User: How can a small helical binder cover a site where aromatic and aliphatic side chains lie among charged ones? The target is a bacterial DUF309-containing protein.

Target sequence: MNEQKHAEFLEEFIECLNSKRYYDAHEALEHIWFPRRFEDSDEIRLLKGFINASVSFELEMKGREESSKKVWKNYIKYRQLLYKVDSPHLNMYHSIARYIDSVKI

Starting binder: MKVTKEQKKELFLTGDSIAEQVSKLIELFEKYGIDTDNDEVVALLENGPFLRFLINQAIDDAVEAHNEEQEEQ

This is the structural model for those sequences.
């Protein structure tokens, strides 16, 4: 996957979050994460963290609070990688994290 | 003993097969008009839309935790 396509999926994720389409948000990032899930990469783990956040929001909307809390803990765990990842997309990752955190408040 | 890269790939591929079979089961319930609203079916399948992601994540996290414990031995 080239860097432009990678950025397009990140933009799609942000758009879906803004529209509260949390299932679609998770699918956008799965296009990046799933083919690369075998990698030992902080960037791919960070993306897994963001997927957990969108899953958490969808489960909350469906009234599945216990399942939502479990995946939210995984977001909190992997969000810490934000300060370790070296990526041309780092600014987008910071924007995504800021948005996700604001939704929870 | 640590789980190797090849063993982890086997776990992931097996997990993918489980998710696929659950999706097929859901399709069969729909095809045959079986009501899936009962609490037992809902509890079994409630994470169905996210199942592939959740299985792969559980495998990844379980292997990481296991391998960290083996480093302490």
């Amino acid at each position: 996957m080239n860097e432009q396509k990678h950025a397009e999926f990140l933009e799609e994720f942000i758009e879906c979050l803004n529209s509260k389409r949390y299932y679609d948000a998770h699918e956008a990032l799965e296009h990046i994460w799933f083919p690369r899930r075998f990698e030992d990469s902080d960037e791919i783990r960070l993306l897994k963290g963001f997927i957990n956040a969108s899953v958490s929001f969808e489960l909350e909307m469906k009234g599945r609070e216990e399942s939502s809390k479990k995946v939210w803990k995984n977001y909190i765990k992997y969000r810490q990688l934000l300060y370790k990842v070296d990526s041309p997309h780092l600014n987008m990752y910071h924007s995504i994290a800021r948005y996700i955190d604001s939704v929870k408040i | 003993m640590k789980v190797t890269k090849e063993q982890k790939k086997e776990l992931f591929l097996t997990g993918d097969s489980i998710a696929e079979q659950v999706s097929k089961l859901i399709e069969l319930f729909e095809k045959y008009g079986i009501d899936t609203d009962n609490d037992e079916v809902v509890a079994l399948l409630e994470n169905g839309p996210f199942l592939r992601f959740l299985i792969n994540q559980a495998i990844d996290d379980a292997v990481e935790a296991h391998n960290e414990e083996q480093e302490e031995q």

Advisor: It has to bury greasy surface without stranding polar groups away from water or a partner. Every structure and outcome here is computed rather than measured. Each variant is built on, and compared with, the best design so far.

User: What does Asp16Trp do in the binder's first helix?

Advisor: It is predicted to be very harmful. Asp16 rests against target Phe34 and forms a salt bridge with target Arg37. Tryptophan adds bulk and removes the charge, but the variant cannot be placed reliably, so its contacts are unknown.

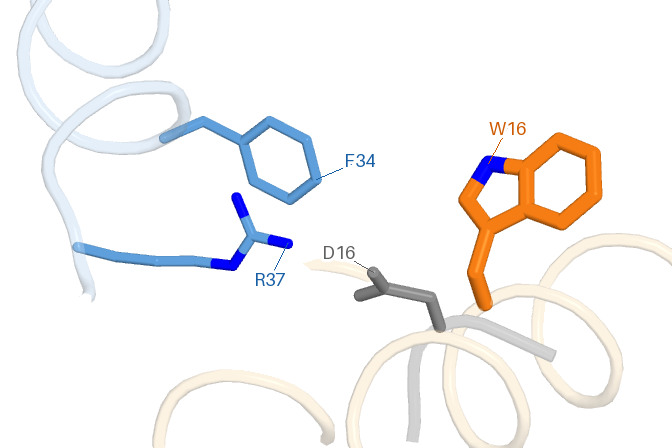
Asp16Trp near target Phe34 and Arg37, with the old side chain gray, the new orange and target residues blue. Only one of the repeated predictions is pictured each time, with dashes for its possible hydrogen bonds; the discussion ignores those that don't recur across predictions.

User: And Phe12Leu, in the same helix?

Advisor: The predicted effect is positive, and the mutation is kept. Both side chains touch target Phe38, so a ring seems unnecessary. Elsewhere, binder Gln57 takes over Asp61's hydrogen bond to target Tyr78, while Asp61 pairs with target Lys77.

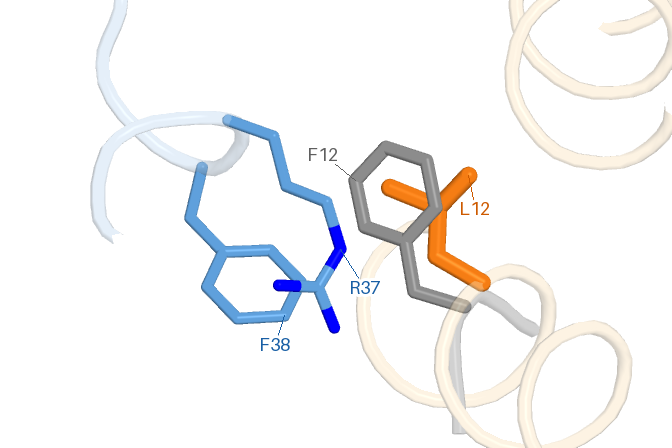
Phe12Leu beside target Arg37 and Phe38.

User: What about Asp39Glu with Asn47Glu, in the second helix?

Advisor: The pair is predicted to be helpful and carries forward. Asp39 has no steady partner, and Asn47 hydrogen-bonds to target Arg64. Both glutamates form salt bridges with that arginine, and Glu47 also meets target Leu59 and Ser67. Reach and charge plausibly help, though neither mutation is isolated.

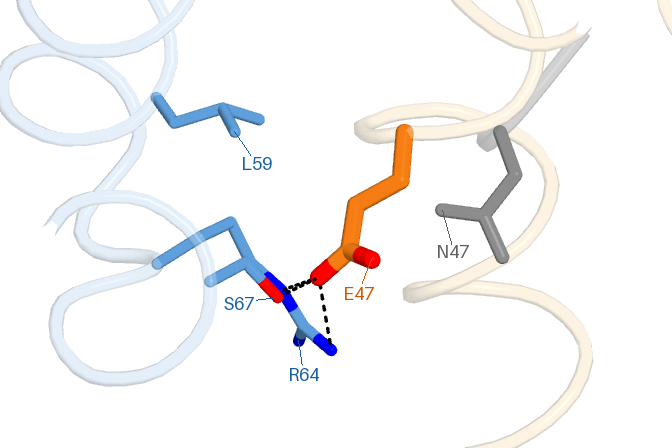
Asn47Glu among target Leu59, Arg64 and Ser67.

User: How do Glu46Ala and Glu47Leu fare in that helix?

Advisor: Their predicted effect is negative. Alanine still touches target Arg64 and leucine target Leu59, but two salt bridges to Arg64 and the hydrogen bond to target Ser67 disappear. Nonpolar contact seems a poor substitute.

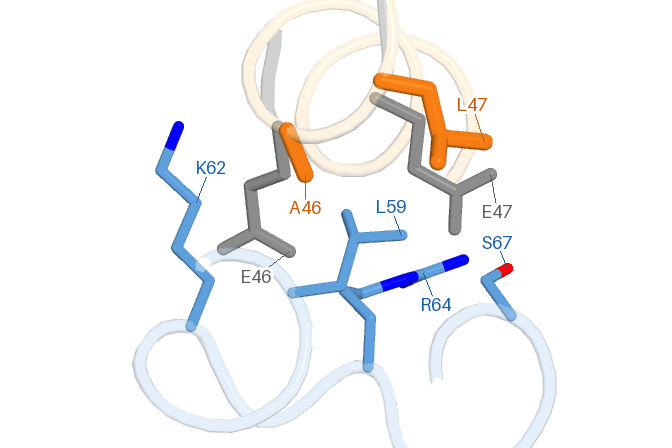
Glu46Ala and Glu47Leu with target Leu59, Lys62, Arg64 and Ser67.

User: Suppose Glu47Tyr comes with Arg52Thr in the third helix?

Advisor: That is predicted to be very harmful. Tyrosine keeps the bond to target Ser67, and threonine stays against target Phe34. However, binder positions 39 and 47 lose their salt bridges to target Arg64, and position 52 its bridge to target Glu30.

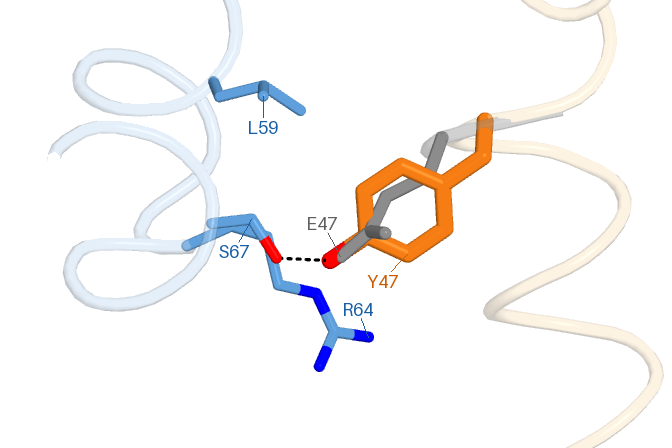
Glu47Tyr near target Leu59, Arg64 and Ser67.

User: And Asp16Glu with Arg52Glu?

Advisor: The predicted effect is neutral, so neither is adopted. Glu16 preserves the salt bridge to target Arg37. Glu52 still touches target Phe34 but faces a like charge in target Glu30. Either Arg52's bridge is dispensable or Glu16 compensates.

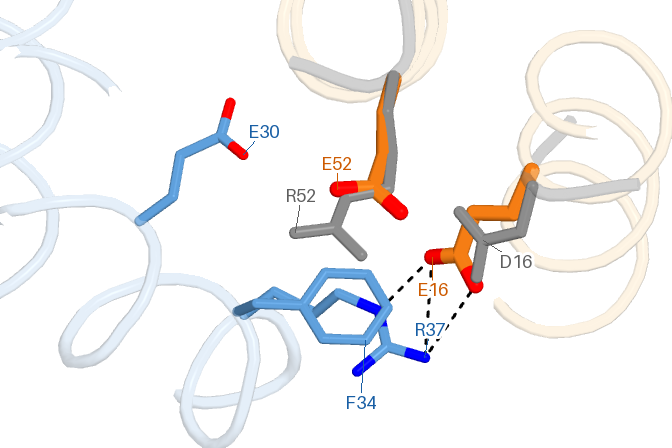
Asp16Glu and Arg52Glu with target Glu30, Phe34 and Arg37.

User: What happens with Gln57Glu and Asp60Glu, along the third helix?

Advisor: The predicted effect is strongly negative. Position 60 keeps its salt bridge to target Lys48 and position 57 adds one, so local contacts don't explain it. Some second-helix contacts with target Lys62 and Arg64 vanish, perhaps reflecting a shifted fit.

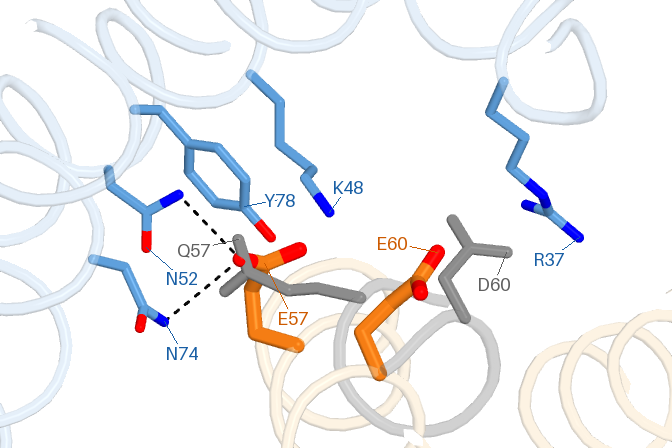
Gln57Glu and Asp60Glu near target Lys48, Asn52 and Asn74.

User: How about Leu51Ala with Phe53Leu, early in that helix?

Advisor: Together they are predicted to be helpful, and both stay. Position 51 has no steady target contact either way. Leu53 keeps the ring's contacts with target Trp33, Lys48, Ile51 and Asn52 and adds Val55, while binder Asn56 and Gln57 redirect hydrogen bonds to Lys48. Leucine may fit better, but the credit cannot be divided.

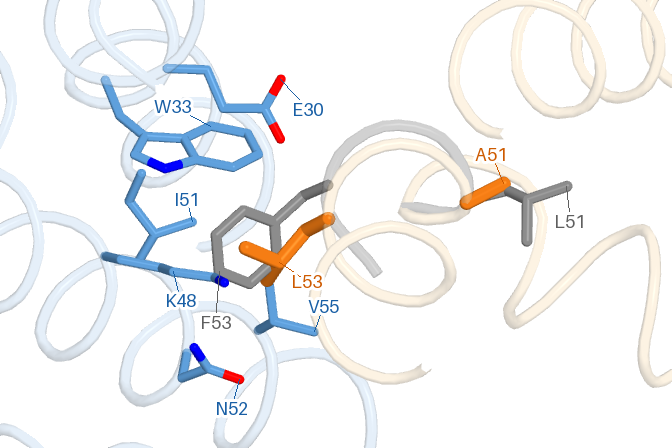
Leu51Ala and Phe53Leu with target Trp33, Lys48, Ile51, Asn52 and Val55.

User: What does Asp16Pro do?

Advisor: It is predicted to be harmful. Contact with target Phe34 survives, but the salt bridge to target Arg37 goes. Proline may also disturb the helix, having no backbone amide hydrogen.

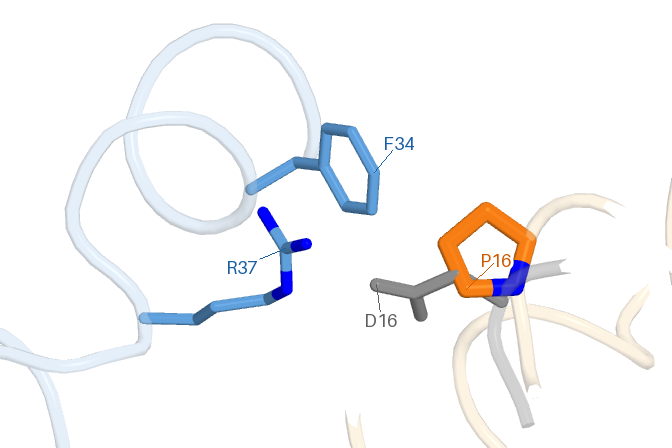
Asp16Pro beside target Phe34 and Arg37.

User: And Leu12Ile with Leu53Tyr?

Advisor: Here the predicted effect is strongly negative. Isoleucine still meets target Phe38. Tyrosine hydrogen-bonds to the target's Asn52 and Lys48 backbone but loses Val55, and binder Asn56 and Gln57 lose their bonds to Lys48. New hydrogen bonds need not repay those displaced.

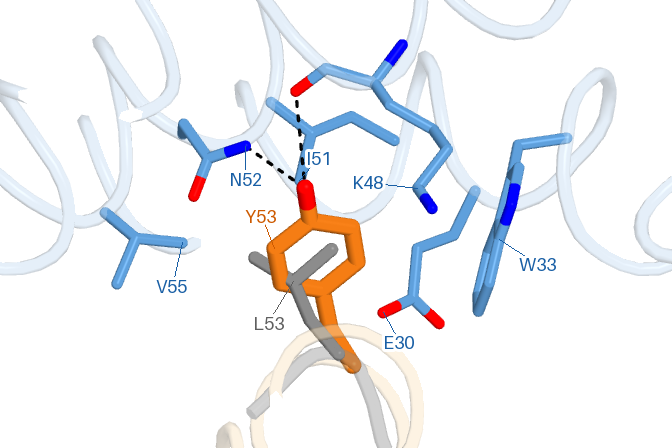
Leu53Tyr among target Trp33, Lys48, Asn52 and Val55.

User: What about Arg52Tyr with Gln57Ser?

Advisor: This variant is predicted to be harmful. Tyrosine retains target Phe34 without the bridge to target Glu30. Gln57 hydrogen-bonds to target Lys48 and Tyr78, whereas the shorter serine only grazes the surface. Binder Asp60 also loses its bridge to Lys48.

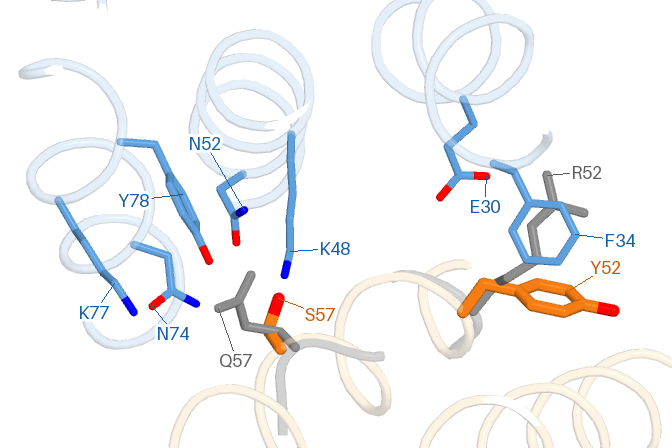
Arg52Tyr and Gln57Ser with target Glu30, Phe34, Lys48 and Tyr78.

User: And Gln57Met alone?

Advisor: Its predicted effect is negative. Methionine lies against target Lys48, Asn74 and Tyr78 as glutamine does, but makes neither hydrogen bond, suggesting that the polar tip matters.

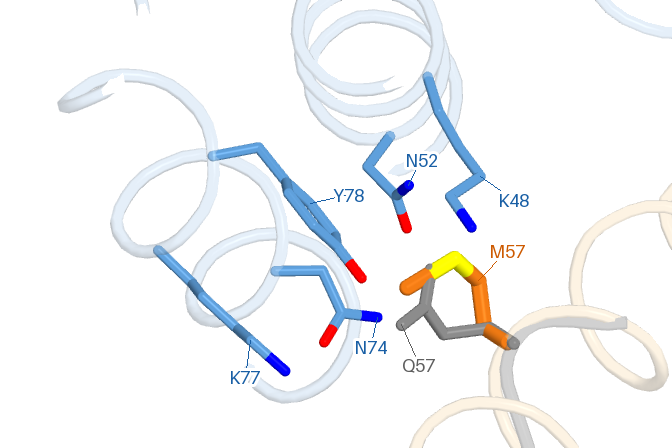
Gln57Met near target Lys48, Asn74 and Tyr78.

User: How does Arg52Glu fare with Asn56His, one turn along?

Advisor: The combination is predicted to be harmful. Glu52 again replaces attraction to target Glu30 with repulsion. Histidine keeps target Trp33 and adds Arg37, but lacks asparagine's bond to target Lys48. Either mutation could contribute.

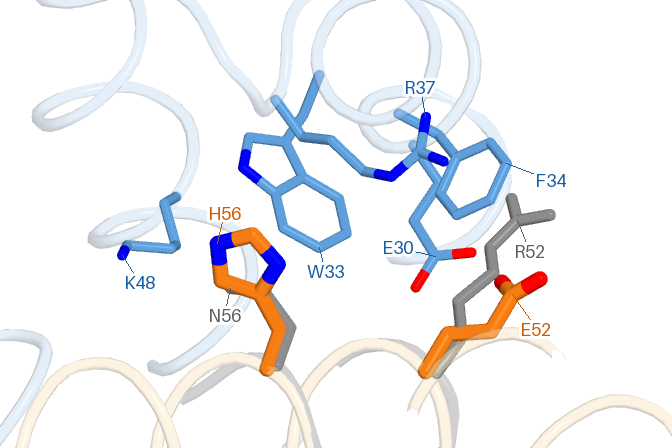
Arg52Glu and Asn56His with target Glu30, Trp33, Arg37 and Lys48.

User: What of Glu47Asp with Gln57Glu?

Advisor: They are predicted to be harmless but no improvement, and are not kept. Asp47 still bonds to target Arg64 and Ser67. Glu57 gains a salt bridge to target Lys48, possibly offset by binder Asp61 and Glu64 losing theirs to target Lys77.

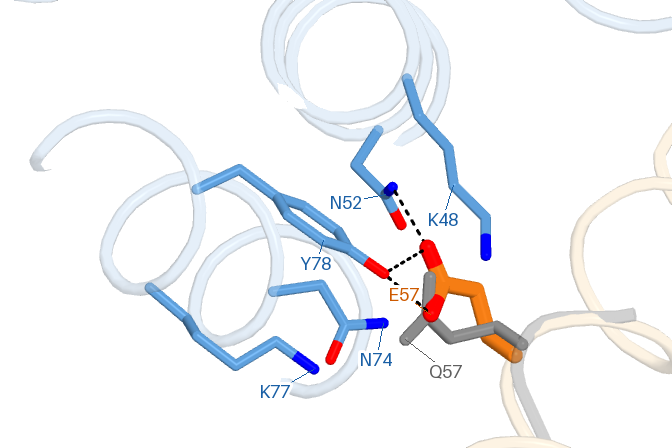
Gln57Glu among target Lys48, Asn52, Lys77 and Tyr78.

User: And Leu13Tyr, in the first helix, with Leu53Tyr?

Advisor: The predicted effect is negative. Position 13 touches target Phe38 either way. Tyr53 again adds hydrogen bonds but loses target Val55, while binder Asn56 loses its bond to target Lys48. A large polar ring probably fits poorly, though neither Tyr53 variant isolates it.

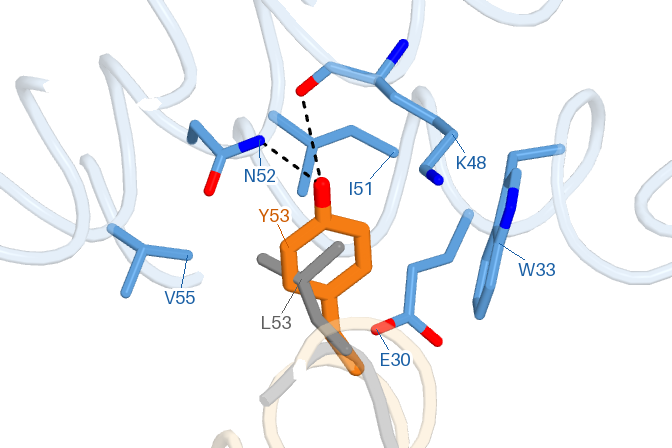
Leu53Tyr with target Lys48, Ile51, Asn52 and Val55.

User: What about Phe50Asn in the loop, with Leu54Met in the third helix?

Advisor: They are predicted to be very harmful. Phe50 spans target Tyr23, His26, Val55, Glu58 and Leu59, while asparagine reaches only Val55. Position 54 makes only glancing contact either way, so the missing ring is the likelier cause.

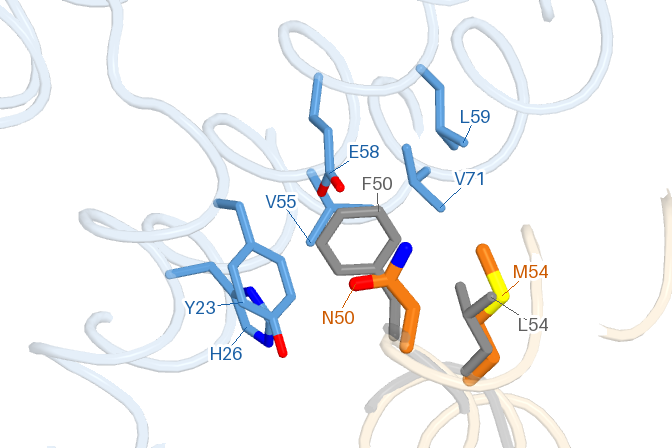
Phe50Asn and Leu54Met near target Tyr23, His26, Val55 and Leu59.

User: And Glu46Lys with Glu47Lys?

Advisor: Their predicted effect is strongly negative. Both salt bridges to target Arg64 go. Lys46 still touches it and makes a backbone hydrogen bond, but Lys47 finds no steady partner, consistent with repulsion between positive charges.

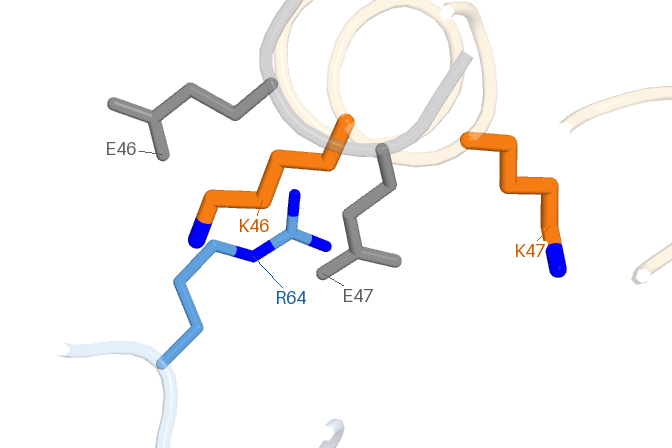
Glu46Lys and Glu47Lys at target Arg64, with the old binder overlaid on the new pose.

User: Which design is best overall?

Advisor: The one carrying Phe12Leu, Asp39Glu, Asn47Glu, Leu51Ala and Phe53Leu. Its modelled interface is confident and predicted to be far better than the starting one.

Final binder: MKVTKEQKKELLLTGDSIAEQVSKLIELFEKYGIDTDNEEVVALLEEGPFARLLINQAIDDAVEAHNEEQEEQ

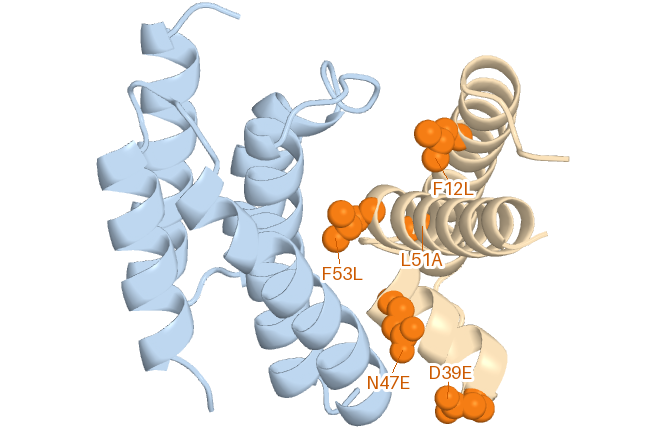
The final complex, with the target pale blue, the binder pale orange and mutated side chains as orange spheres.

User: What does this target want from a binder?

Advisor: The predictions favor a nonpolar center, with a ring at binder position 50 against target Tyr23 and His26, and leucine at 53 against target Trp33 and Val55. Leucines at 12 and 13 cover target Phe38.

Around that, they favor acids facing the target's basic residues: position 16 toward Arg37, positions 39, 46 and 47 toward Arg64, 60 toward Lys48, and 61 and 64 toward Lys77. Hydrogen-bonding side chains suit 56 and 57.

They disfavor tryptophan or proline at 16 and methionine at 57. From paired mutations, they also caution against removing the acids at 46 and 47, a small polar residue at 50 and tyrosine at 53. Extra salt bridges or hydrogen bonds alone do not ensure a predicted gain.